# A helical minibinder and its variants against a 14-3-3 protein

The starting design was a 72-residue minibinder that laid two helices against a largely helical surface of a eukaryotic 14-3-3 domain-containing protein.

Starting design: HPLTPGEREAQRRRITKYDKDVIGKLTKMIAKLQGIIAALGDSDPPFVQELIEVIQIARTLIKSLEEEIARL

Target: MLASATKIDDLISKASKEQDFAQTAVFMAKAAESSERYDEMCKWVVALVNARLAEKKDLTEEQRNLLSVGYKHVVGYRRSSYRCFQHGEHKENDLIKSYKEVVKGEVMKICMEVLDVLQKKLIPNVQELAKAAEGSETESKHQESCIFYLKMVGDYYRYLAEVDSEAENAKNAEKYYVQGSDLAEKFLPSTHPIRLGLSLNLSVCYYEILKNQKKACELAKKAFDQAIAQLDALDENSYKDSTLIMQLLRDNLNLWTSRTEGEEEDEDVRVKDIE

The binder's first helix ran from Tyr18, beside target Asp225, past target Phe224, Ile228 and Leu231 to Tyr239. Its second helix returned along target Thr243 and Gln247, between salt bridges to Lys240 and Arg250. Throughout, residues numbered above 200 are the target's and the rest are the binder's.

All structures and binding effects described here were computed, and none was measured. Each mutant was made from, and compared with, the best design so far, called the reference.

## 1. V54T

V54T gave a better predicted binder than the starting design and became the reference. On the second helix, threonine kept valine's contacts with target Tyr239, Lys240 and Thr243 and added a hydrogen bond to the Lys240 backbone. Gaining a polar contact without extra bulk probably helped. Elsewhere, binder Lys28 formed a salt bridge with Asp232, while Leu26 lost touch with Ile228.

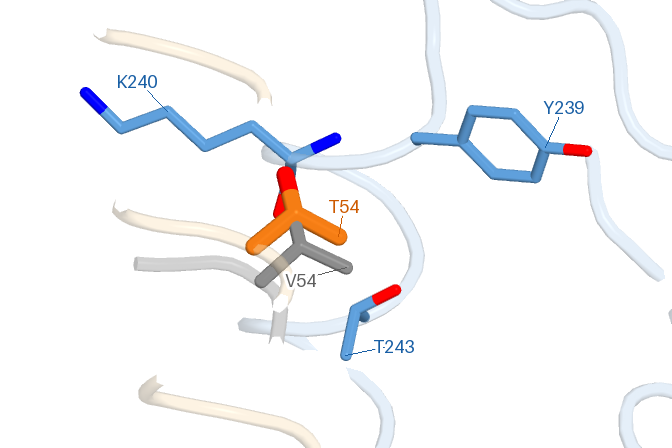
V54T beside target Tyr239, Lys240 and Thr243, with the old side chain gray, the new one orange and target residues blue. In every panel, a dashed line is a polar contact in that particular model; the discussion ignores those that don't recur across predictions.

## 2. L61I

The L61I mutant was a better predicted binder and was carried forward. Leucine, on the second helix, had rested against target Gln247 and Arg250. Isoleucine kept Gln247 but exchanged Arg250 for Phe224 and Met246, and binder Leu26 regained Ile228. Branching nearer the backbone seemed to steer the side chain toward more hydrophobic partners.

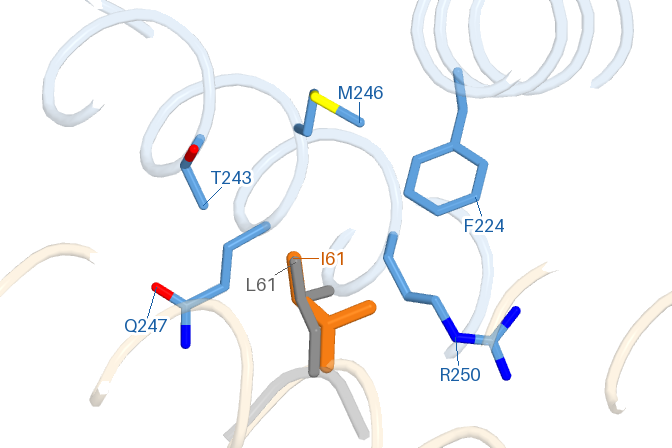
L61I with target Phe224, Met246, Gln247 and Arg250.

## 3. E50L

With E50L the design was a poorer predicted binder, so the reference stood. Glu50, on the second helix, had only grazed target Lys240. Leucine lay against it, while binder Met29 lost contact with Tyr239. A negative charge near that lysine may have been worth more than closer packing.

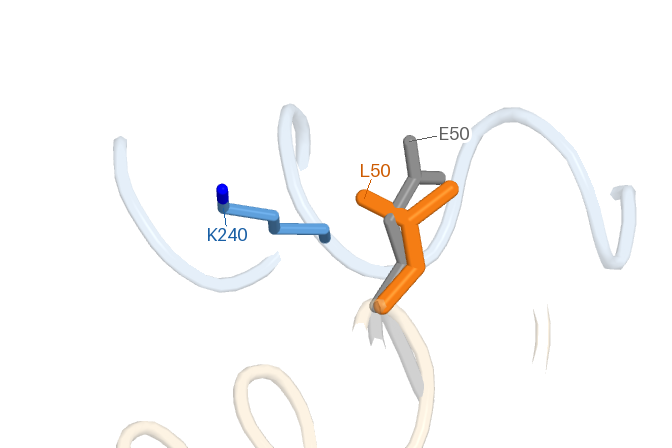
E50L next to target Lys240.

## 4. K32W and F47N

Together, K32W and F47N made a poorer predicted binder, and neither was kept. Lys32 on the first helix had hydrogen-bonded to target Tyr239, and Phe47 on the second had leaned on Glu236. Neither replacement held a lasting contact. Tyr239 also gained binder Leu51 as a neighbor and lost Met29. The lost interactions plausibly mattered, but the cost could not be assigned to either substitution alone.

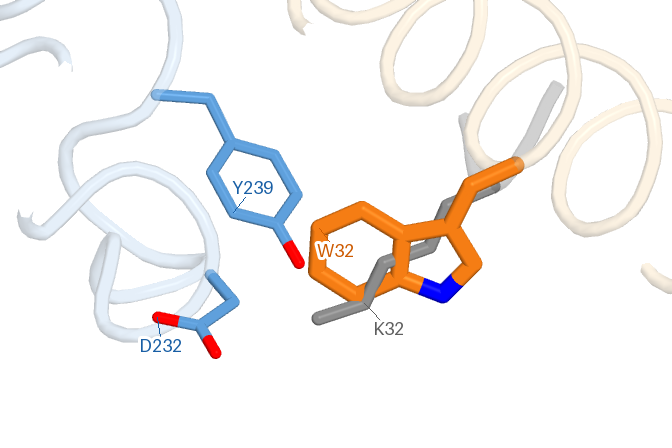
K32W with target Asp232 and Tyr239.

## 5. F47M

F47M left predicted binding about the same, and the reference was retained. Methionine gave up the ring's contact with target Glu236, a loop residue, and found no stable alternative. That contact apparently contributed little.

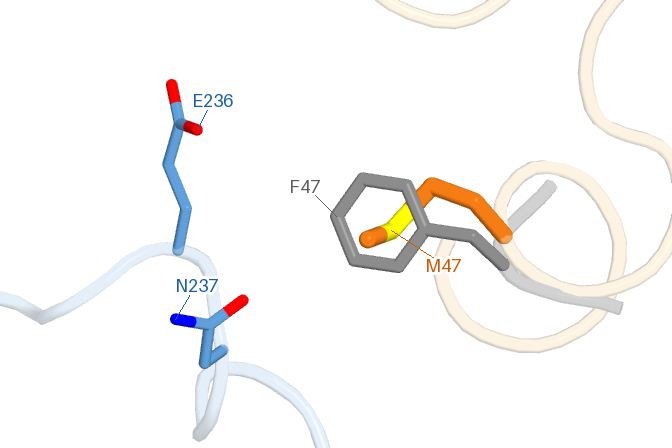
F47M near target Glu236 and Asn237.

## 6. T54W

T54W produced a far poorer predicted binder and was dropped. Threonine had fitted among target Tyr239, Lys240 and Thr243 with its hydrogen bond to the backbone. The mutant could not be placed reliably on the target, so its contacts were unknown. Most likely the bulky indole did not fit a space that had held valine and threonine.

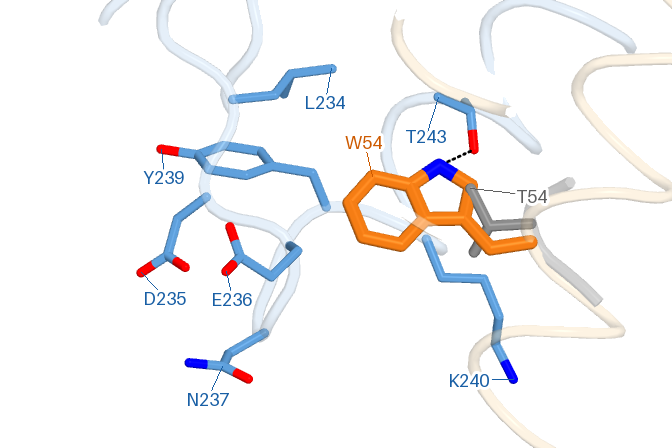
T54W with target residues Leu234 to Asn237, Tyr239, Lys240 and Thr243.

## 7. I36K

A better predicted binder came from I36K, which joined the reference. Isoleucine, on the first helix, had scarcely reached target Glu236, whereas lysine lay along it and formed a salt bridge. Matching this acidic loop residue with a positive charge probably explained the gain, which came even though binder Met29 lost contact with Tyr239.

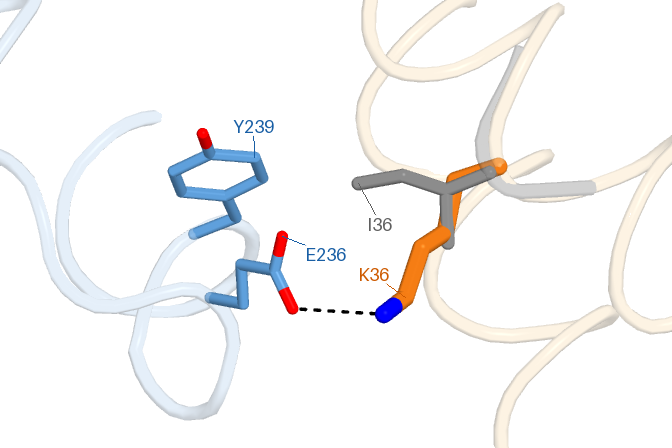
I36K with target Glu236 and Tyr239.

## 8. Y18H

The Y18H mutant was neither a better nor a poorer predicted binder, so Tyr18 stayed. Both rings touched target Asp225 from the first helix and hydrogen-bonded to it, suggesting that either polar aromatic could fill the role. Binder Lys25 also picked up a contact with Ile228.

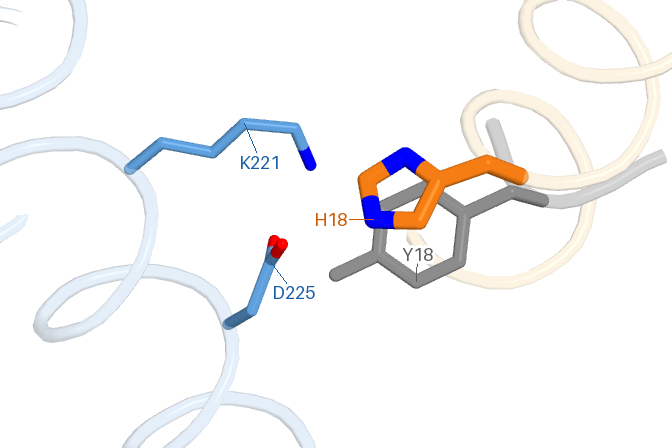
Y18H beside target Lys221 and Asp225.

## 9. F47R

F47R yielded a comparable predicted binder and was not adopted. Arginine replaced phenylalanine's packing against target Glu236 with a hydrogen bond to that residue's backbone. Taken with F47M, this pointed to a tolerant position, where a positive charge brought no evident advantage.

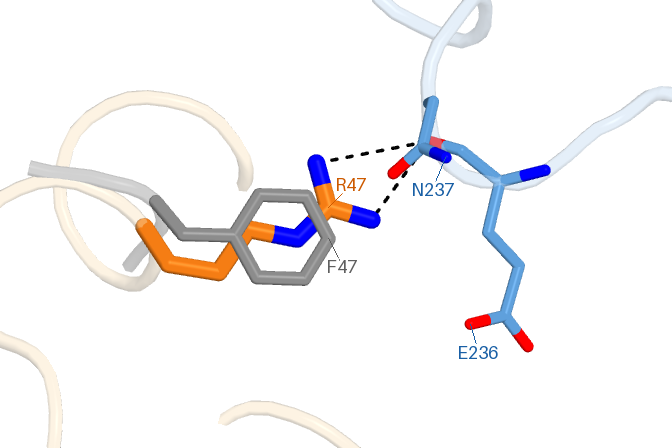
F47R near target Glu236 and Asn237.

## 10. S64M

Predicted binding hardly moved with S64M, and the reference kept serine. On the second helix, Ser64 had hydrogen-bonded to target Arg250 and Asn254, while methionine simply lay against Arg250. The new packing may have roughly offset the lost polar contacts.

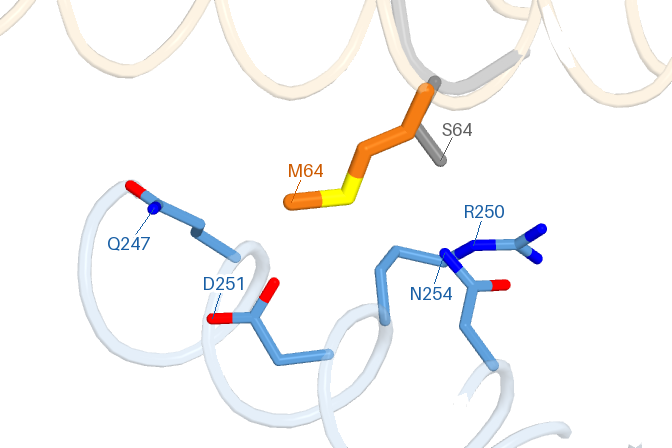
S64M among target Gln247, Arg250, Asp251 and Asn254.

## 11. V22I

As a predicted binder, V22I was about level with the reference, which stayed unchanged. Valine and isoleucine both reached from the first helix to the hydrophobic patch of target Phe224 and Ile228. The extra carbon appeared to fit without adding anything useful.

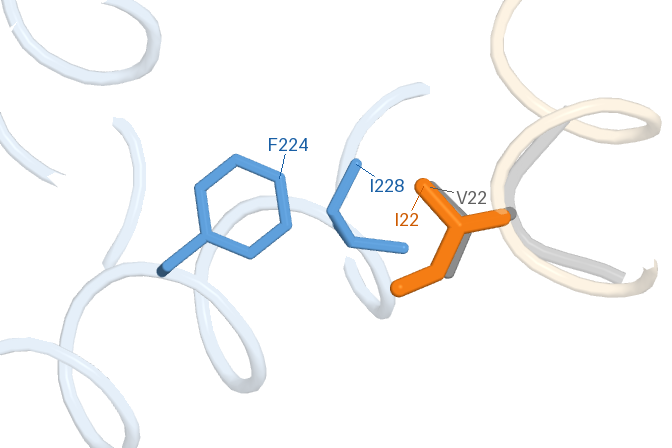
V22I against target Phe224 and Ile228.

## 12. V22F

The V22F substitution made a far poorer predicted binder and was discarded. Phenylalanine kept valine's partners, target Phe224 and Ile228, but also extended to Asp225, and binder Tyr18 lost both its hydrogen bond and its packing there. The large ring may have crowded Tyr18 away. A new contact between binder Leu26 and Leu231 evidently did not compensate.

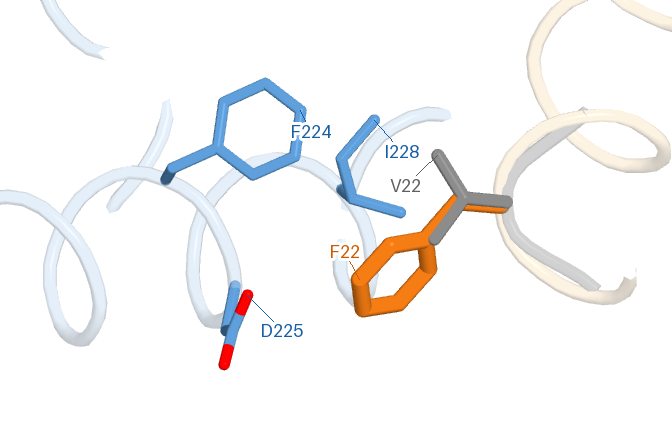
V22F with target Phe224, Asp225 and Ile228.

## 13. V22M

V22M was a poorer predicted binder, leaving valine in place. Methionine still touched target Phe224 and Ile228, and binder Lys25 and Leu26 gained contacts with Ile228 and Leu231, respectively. The contacts therefore did not explain the decline. Across the variants tried here, a compact, beta-branched side chain seemed to suit the site best.

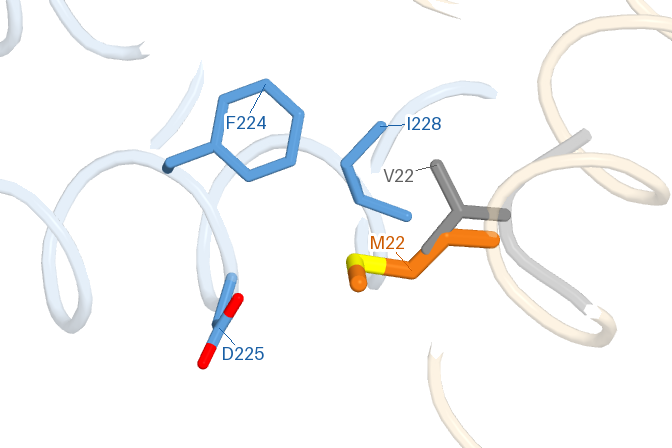
V22M with target Phe224, Asp225 and Ile228.

## 14. M29F and L65F

Combining M29F and L65F gave a better predicted binder, and both were kept. On the first helix, Met29 had touched only target Leu231, while Phe29 also reached Leu234 and Tyr239. On the second, Phe65 kept leucine's contact with Arg250 and added Phe224. The rings probably covered hydrophobic surface more fully, though neither was tested alone.

Elsewhere in the binder, Lys25 met Ile228, Lys36 met Tyr239, and Glu50 lost contact with Lys240. Lys32 moved its hydrogen bond from Tyr239 to the Asp232 backbone.

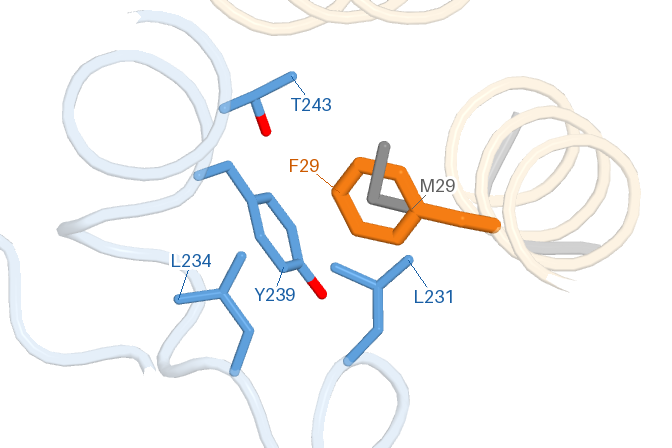
M29F among target Leu231, Leu234, Tyr239 and Thr243.

## The final design

The best design of the series carried M29F, I36K, V54T, L61I and L65F. It was a far better predicted binder than the starting design, and its interface was modelled with confidence.

Final design: HPLTPGEREAQRRRITKYDKDVIGKLTKFIAKLQGKIAALGDSDPPFVQELIETIQIARTIIKSFEEEIARL

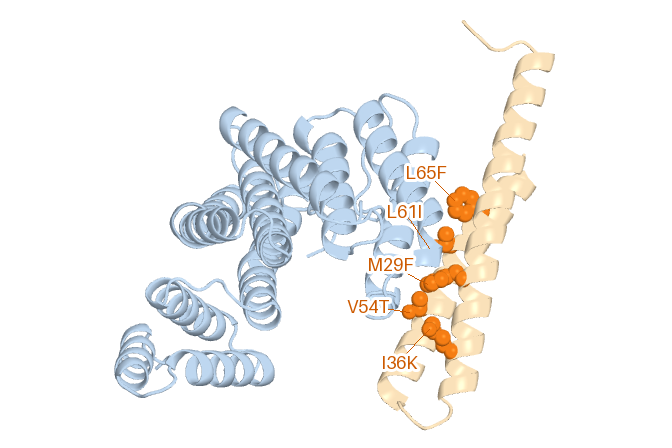
The whole final complex, with the target pale blue, the binder pale orange and side chains that differ from the start as orange spheres.

## What this target wants from a binder

The predictions favored hydrophobic cover for two target patches. Binder Val22, Ile61 and Phe65 gathered around Phe224, with Val22 and Leu26 against neighboring Ile228. Phe29 spanned Leu231, Leu234 and Tyr239. The evidence for Phe29 and Phe65 applied to them as a pair.

Among polar contacts, the predictions favored a small hydrogen-bonding threonine at binder position 54, a lysine at 36 facing target Glu236, and glutamate over leucine at 50, near Lys240. Position 18 accepted either polar ring against Asp225, while 47 and 64 tolerated the single substitutions tried. The salt bridges from binder Glu53 to Lys240 and Glu68 to Arg250 remained in the final design but were never tested.

Above all, the predictions argued against large aromatics at binder positions 22 and 54. Methionine at 22 and the pairing of Trp32 with Asn47 were also disfavored.